Side-chain changes in a nanobody designed against a MoaD/ThiS family protein

The target is a MoaD/ThiS family protein from a Spirochaetota bacterium.

Target sequence: MFKKKEIEIKVKLYSGLHKDASIDRYNPDEGYILKIPKGSRVRYVVKQLGLPDIYSLAYFCNGQRIGIFTKLREGDELSCFRPSGGG

Starting nanobody, numbered sequentially along the chain: QVQLVESGGGLVQAGGTLKLSCAASGSTSGIILMAWYRQAPGKQRELVASIFNYRDIYYADSVKGRFTISKDNAENTLYLRMNSLKPEDTAVYYCKALAVLYNRLTDYWGQGTQVTVSS

All structures and all shifts in binding described here are computed predictions, and none has been confirmed by experiment.

The first step, p.Ile57Thr, alters a residue in the nanobody's CDR2 that has no stable contact with the target. It is predicted to be advantageous and is kept. Thr57 also stays clear of the target, and the binder's Leu105 loses its contact with target Phe81, so the contacts do not explain the gain.

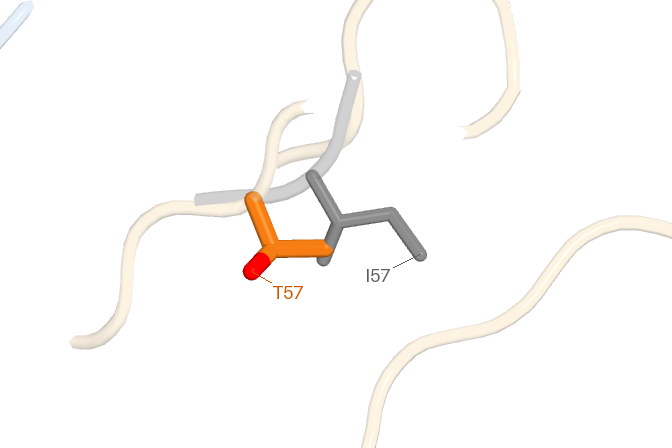
The site of p.Ile57Thr, with no target residue near enough to draw; close-ups show old side chains in gray, new ones in orange and target residues in blue. Throughout, dashed lines are the polar contacts of just the one model drawn; some don't hold up in repeat predictions, and the text doesn't count them.

In CDR3, p.Leu98Met replaces a leucine that rests against target Tyr14. Predicted affinity is lower, and Leu98 stays. The variant cannot be placed reliably on the target, so its contacts are unknown. A branched leucine may fit beside the aromatic ring better than a longer, more flexible methionine.

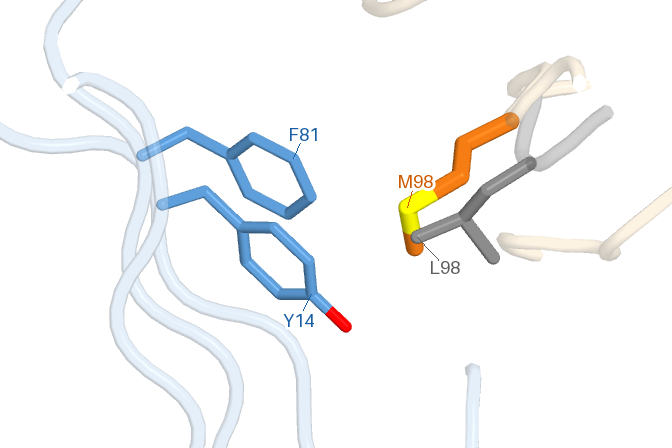
The change p.Leu98Met with target Tyr14 and Phe81.

The next step pairs p.Phe52Leu in CDR2 with p.Asn103Trp in CDR3. Phe52 lies against target Tyr14 and Ser15, while Asn103 touches and hydrogen-bonds to target Arg65. The pair is predicted to be strongly damaging and is dropped. No dependable model of the complex emerges. Both new side chains are largely hydrophobic and may suit these partly polar sites poorly, but their effects cannot be separated.

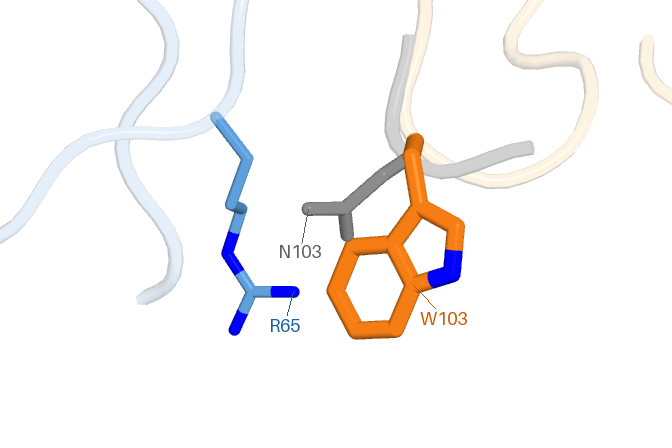
The change p.Asn103Trp beside target Arg65.

Three CDR2 changes follow together: p.Phe52Gln, p.Asn53Asp and p.Asp56Tyr. Phe52 contacts target Tyr14 and Ser15, whereas Asn53 only grazes target Ser84, and Asp56 target Ser15 and Gly16. The set is predicted to improve binding and becomes the best design so far. Gln52 retains Tyr14 and hydrogen-bonds to the Ser15 backbone, Asp53 brushes Ser15, and Tyr56 covers Ser15, Gly16 and target Lys19. The binder's Ile32 and Leu33 also gain contacts with target Tyr14 and Pro28, respectively. The new bond and broader packing plausibly outweigh the approach of binder Lys64 to the like-charged target Arg25.

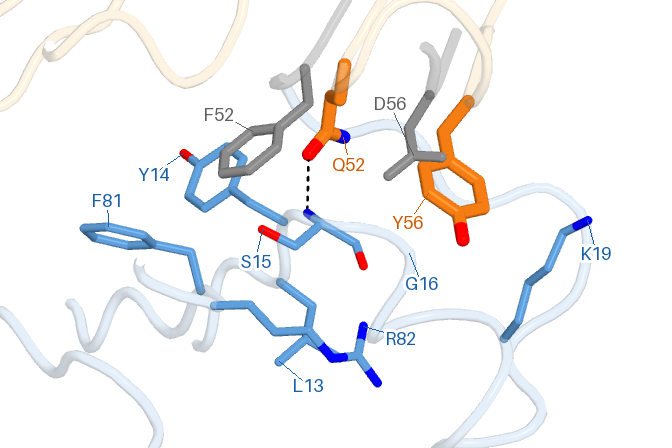
The changes p.Phe52Gln and p.Asp56Tyr among target residues including Tyr14, Ser15, Gly16 and Lys19.

The changes p.Tyr58Phe and p.Leu105Ile are tried next. In CDR2, Tyr58 lies along target Tyr26, Asn27 and Pro28 and hydrogen-bonds to Asn27. In CDR3, Leu105 meets target Phe60 and Gly63, with a backbone-to-backbone hydrogen bond to the latter. Together they are predicted to impair binding, and neither is kept. Phe58 preserves the packing and reaches target Arg25 but, lacking a hydroxyl, loses the Asn27 bond. Ile105 keeps its backbone bond but no longer packs against Gly63. Either loss could be responsible.

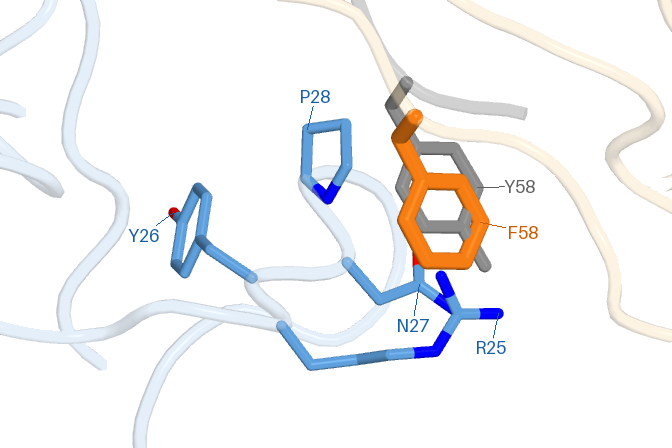
The change p.Tyr58Phe along target Arg25, Tyr26, Asn27 and Pro28.

A broader step combines p.Tyr56Asp, p.Tyr58Thr, p.Asn103Thr and p.Arg104His. The two tyrosines cover target Ser15, Gly16, Lys19 and Tyr26 to Pro28. Asn103 bonds to target Arg65, and Arg104 skims target Phe60 and Asn62 to Gln64. Predicted affinity is much lower, and the set is discarded. Asp56 and Thr58 make no lasting contact, Thr103 holds Arg65 only backbone to backbone, and His104 just reaches Gly63. The binder's Ile32 and Val100 lose packing too, although Leu105 regains target Phe81. Removing both aromatic surfaces is a likely cost.

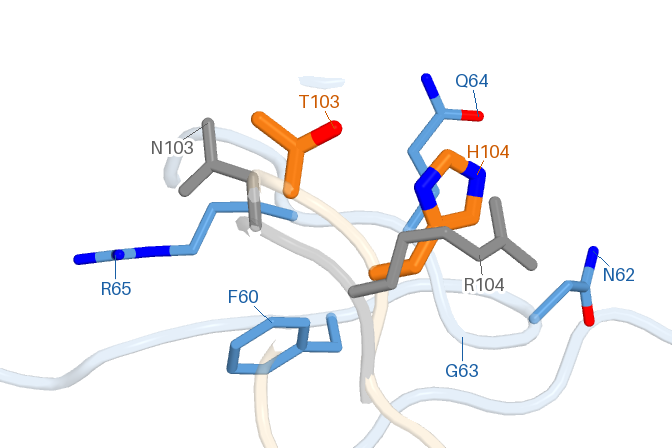
The changes p.Asn103Thr and p.Arg104His near target Phe60, Asn62, Gly63, Gln64 and Arg65.

With p.Gln52Asp and p.Thr106Tyr, one change falls on the glutamine that contacts target Tyr14 and the Ser15 backbone, the other on a CDR3 threonine with no stable target contact. This step is predicted to be strongly advantageous, and both changes are carried forward. Asp52 gives up Tyr14 but touches Ser15 and hydrogen-bonds to the backbones of target Ser15 and Gly16. The neighbouring Asp53 now lies against Ser15 and bonds to its backbone and side chain, while binder Leu33 loses target Pro28. Short carboxylate side chains are good acceptors for a loop's backbone amides, which may explain the gain. Tyr106 makes no stable contact, though an indirect contribution remains possible.

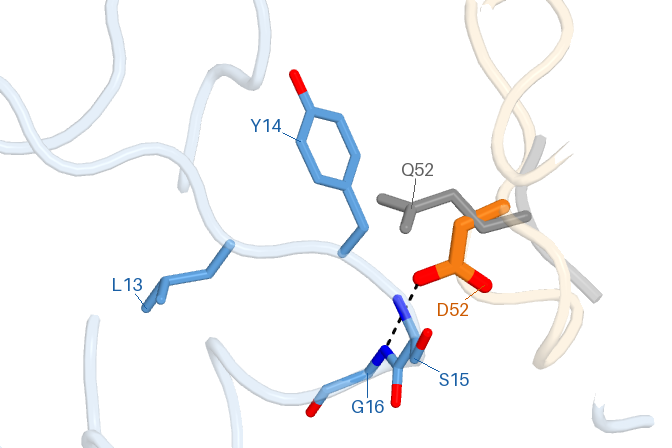
The change p.Gln52Asp beside target Leu13, Tyr14, Ser15 and Gly16.

Larger side chains enter CDR3 with p.Val100Met, p.Asn103Trp and p.Leu105Trp. Val100 and Leu105 both sit against target Phe60 and Phe81, while the backbones of Leu105 and Asn103 bond to those of target Gly63 and Arg65, respectively. The combination is predicted to impair binding severely and is not retained. Met100 keeps both phenylalanines, and Trp103 still touches Arg65. Trp105 leaves Phe60 and contacts target Tyr14, Gly63, Ser79 and Phe81. Both backbone bonds disappear, as does that from binder Asp53 to the target Ser15 backbone, suggesting that the added bulk displaces the loop.

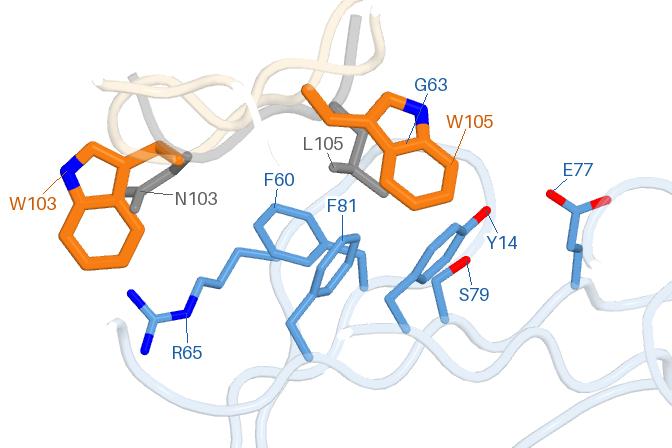
The changes p.Leu105Trp and p.Asn103Trp with target residues including Tyr14, Phe60, Gly63, Arg65 and Phe81.

In CDR1, p.Ile32Val removes one carbon from a side chain that spans target Tyr14 and Phe81. The change is predicted to be damaging, so Ile32 remains. Val32 reaches only Phe81, and binder Asp53 loses its hold on target Ser15. New contacts from binder Tyr54 to target Pro83 and from Tyr56 to Ser15 apparently do not compensate. Isoleucine's shape seems to let it bridge the two rings, which may also steady CDR2.

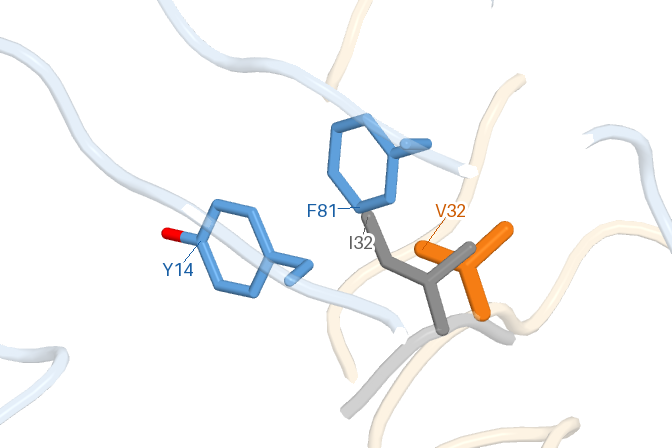
The change p.Ile32Val with target Tyr14 and Phe81.

Back in CDR2, p.Ser50Lys accompanies p.Tyr54Ile. Ser50 is marginally in contact with target Pro28, and Tyr54 leans on target Ser15 and Arg82. Predicted affinity falls sharply, and both changes are set aside. Lys50 hydrogen-bonds to the Pro28 backbone, Ile54 retains only Ser15, and binder Leu98 gains target Phe81. However, the binder's Asp52 and Asp53 lose their bonds to the target Gly16 and Ser15 backbones, respectively, and Ile32 loses target Tyr14. Disturbance of this network probably outweighs the new bond, though either change might cause it.

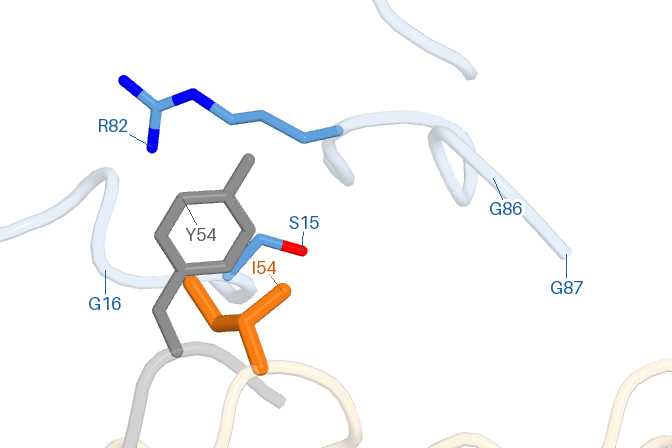
The change p.Tyr54Ile with target residues including Ser15, Gly16 and Arg82.

Another step brings together p.Asp52Leu, p.Tyr54Trp, p.Tyr58Asp and p.Leu105Ile. On the target, Asp52 bonds to Ser15 and Gly16, Tyr54 touches Ser15 and Arg82, Tyr58 covers Tyr26 to Pro28, and Leu105 engages Phe60, Gly63 and Phe81. The set is predicted to be highly damaging and is abandoned. Its position on the target is too uncertain for contacts to be read. Leucine cannot form the side-chain hydrogen bonds of Asp52, and aspartate lacks the ring of Tyr58, so several losses may add up.

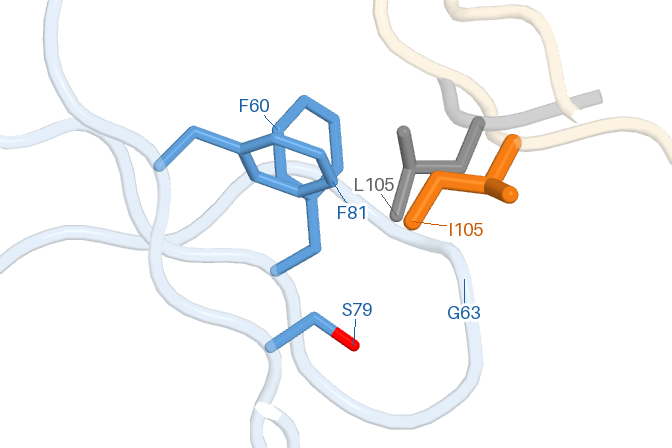
The change p.Leu105Ile with target Phe60, Gly63, Ser79 and Phe81.

The single change p.Asn103Asp puts a negative charge on a residue that touches target Arg65 and bonds to its backbone. It is predicted to be tolerated, with essentially unchanged affinity, and the best design so far keeps Asn103. Asp103 makes the same contacts and forms no salt bridge, so proximity to an arginine seems insufficient here.

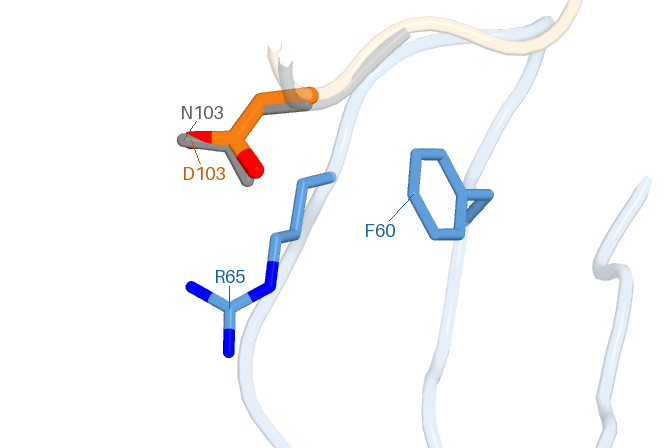
The change p.Asn103Asp near target Phe60 and Arg65.

The same change, p.Asn103Asp, is then combined with p.Tyr54Ala, p.Leu101Ala and p.Tyr102Ser. Asn103 contacts target Arg65, and Tyr54 target Ser15 and Arg82, while Leu101 and Tyr102 in CDR3 have no persistent partner. Predicted affinity is higher, and all four are adopted. Ala54 keeps only Ser15, so the Arg82 contact appears dispensable, and Ala101 remains free of the target. The Ser102 backbone now hydrogen-bonds to Arg65, and Asp103 adds a salt bridge to it. Since Asp103 alone is predicted to be neutral, the accompanying changes seem to matter, perhaps because smaller neighbours let the loop settle around the arginine.

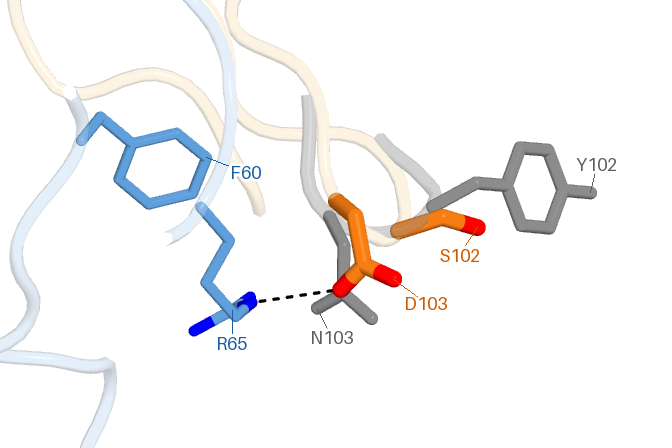
The changes p.Asn103Asp and p.Tyr102Ser near target Phe60 and Arg65.

In CDR3, p.Arg104Lys exchanges one basic residue for another at a position that only skims target Phe60, Asn62, Gly63 and Gln64. The effect on binding is predicted to be neutral, and Arg104 is retained. Lys104 has similarly faint contacts, consistent with a side chain that contributes little to the interface.

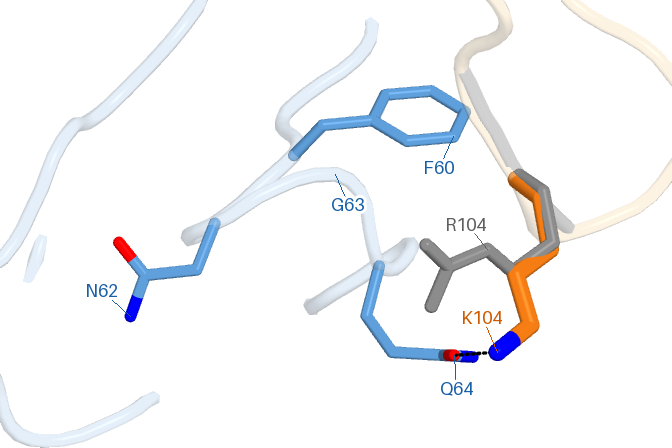
The change p.Arg104Lys near target Phe60, Asn62, Gly63 and Gln64.

The following step makes p.Ile32Val, p.Val100Lys, p.Asp103Glu and p.Leu105Phe. On the target, Ile32 bridges Tyr14 and Phe81, Val100 and Leu105 share Phe60 and Phe81, Leu105 also holds Gly63, and Asp103 pairs with Arg65. Binding is predicted to be greatly impaired, and none is kept. Val32 again loses Tyr14, and Glu103 retains only the backbone bond to Arg65. Lys100 preserves its packing but brings a charge to a hydrophobic patch, while Phe105 adds target Ser79. The binder's Leu33 loses Tyr14 and Asp52 loses target Ser15, although Leu98 gains Phe81. The damage probably has several sources, including p.Ile32Val, which is unfavorable alone.

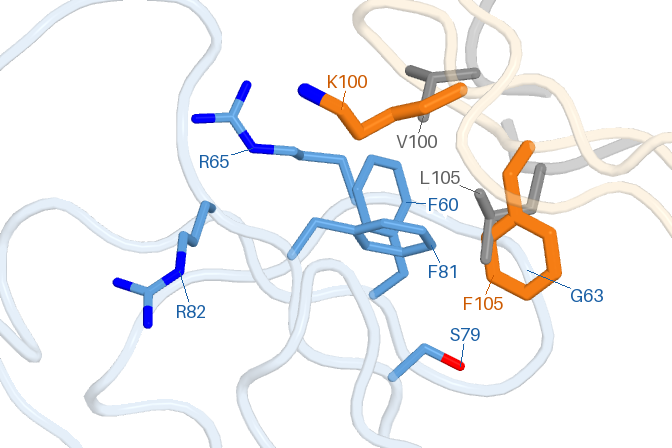
The changes p.Leu105Phe and p.Val100Lys with target residues including Phe60, Gly63, Ser79 and Phe81.

The pair p.Val100Pro and p.Leu105Val again alters the residues facing target Phe60 and Phe81, with Leu105 also lying against target Gly63. Predicted affinity is far lower, so Val100 and Leu105 stay. Both replacements still touch the phenylalanines, and binder Leu98 gains Phe81. Val105 keeps the backbone bond to Gly63 but not the packing. In CDR2, Asp52 and Asp53 both lose their bonds to the target Ser15 backbone. A rigid proline or a shorter side chain at 105 may shift how the whole nanobody sits.

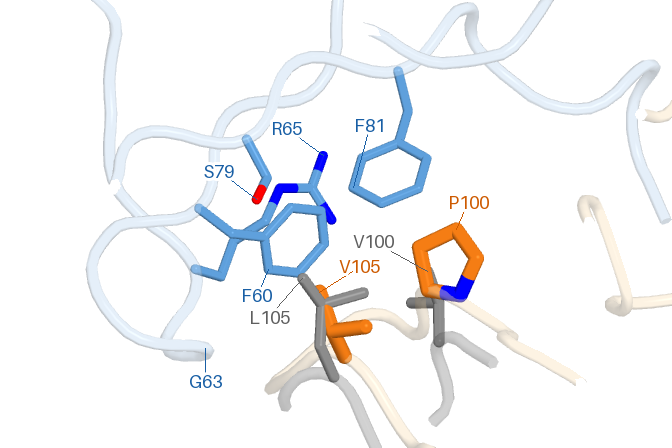
The changes p.Leu105Val and p.Val100Pro with target residues including Phe60, Gly63 and Phe81.

In CDR3, p.Ser102Asn replaces the serine whose backbone bonds to target Arg65. The change is predicted to be tolerated without clear benefit, and Ser102 remains. Asn102 has no stable target contact, which suggests that this particular bond adds little.

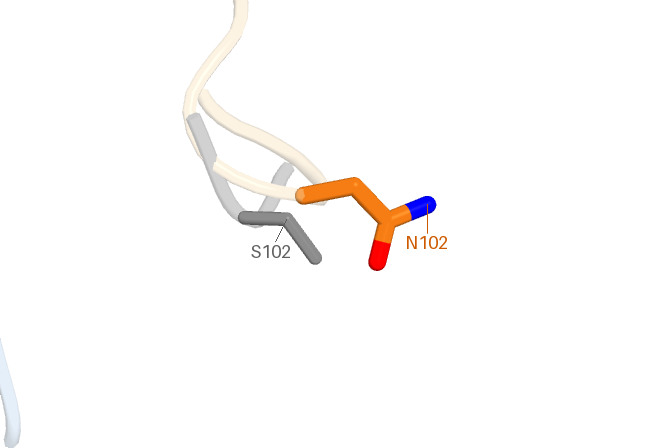
The site of p.Ser102Asn, with no target residue near enough to draw.

A further step joins p.Ile32Leu, p.Tyr56Asn and p.Tyr58Arg. On the target, Ile32 touches Tyr14 and Phe81, Tyr56 covers Gly16, His18 and Lys19, and Tyr58 follows Tyr26 to Pro28 and bonds to Asn27. The set is predicted to be very damaging and is not adopted. Leu32, like valine, misses Tyr14, and Asn56 retains only Gly16. Arg58 touches Tyr26, Pro28 and His18, bonding to the histidine, but loses Asn27. Binder Asp53 also releases target Ser15, while Leu98 gains Phe81. The new contacts probably cannot replace the lost packing and hydrogen bonds.

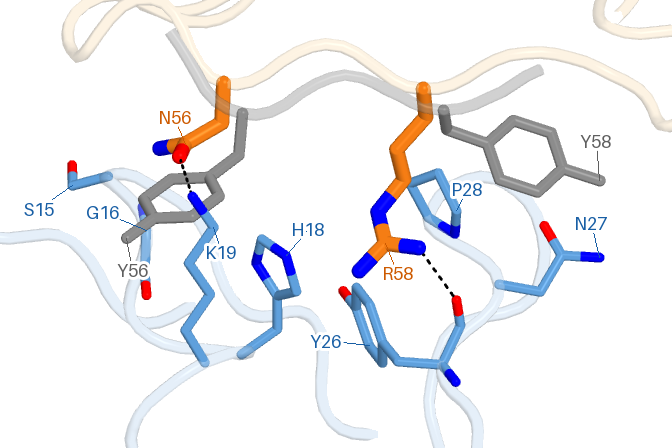
The changes p.Tyr58Arg and p.Tyr56Asn with target residues including Gly16, His18, Lys19, Tyr26, Asn27 and Pro28.

The best design overall carries p.Phe52Asp, p.Asn53Asp, p.Tyr54Ala, p.Asp56Tyr, p.Ile57Thr, p.Leu101Ala, p.Tyr102Ser, p.Asn103Asp and p.Thr106Tyr. Its interface is modelled with confidence, and its predicted affinity is much higher than that of the starting nanobody.

Final sequence: QVQLVESGGGLVQAGGTLKLSCAASGSTSGIILMAWYRQAPGKQRELVASIDDARYTYYADSVKGRFTISKDNAENTLYLRMNSLKPEDTAVYYCKALAVASDRLYDYWGQGTQVTVSS

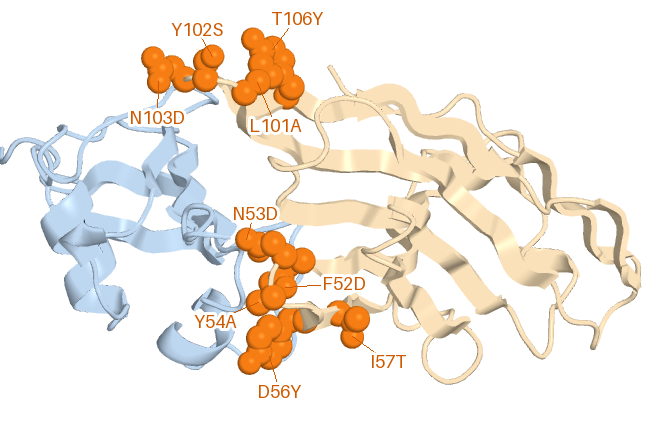
The final complex, with the target in pale blue, the binder in pale orange and side chains that differ from the start as orange spheres.

Against the target's aromatic patch of Tyr14, Phe60 and Phe81, the predictions favor closely fitting aliphatic side chains: binder Ile32, Leu33, Leu98, Val100 and Leu105. Single changes support Ile32 and Leu98 directly, whereas the evidence for Val100 and Leu105 comes from combined changes, and Leu33 is untested. At the target's Ser15 and Gly16, they favor short hydrogen-bond acceptors, binder Asp52 and Asp53, with alanine sufficient at 54. Tyrosines are preferred at binder positions 56, over target Gly16, His18 and Lys19, and 58, along target Tyr26 to Pro28. The untested framework residues Tyr37 and Leu47 complete the site at target Pro28 and Asp29.

In CDR3, the predictions favor preserving the backbone bonds from binder positions 103 and 105 to target Arg65 and Gly63, with aspartate at 103 accompanied by small residues at 101 and 102. Conservative changes at binder positions 102 and 104 make little difference. The designs predicted to fare worse warn against hydrophobic replacements for Asp52, removing the tyrosines at 56 and 58, crowding CDR3 with tryptophans, and reshaping the aliphatic residues, where even one carbon less can loosen contacts elsewhere in the modelled interface.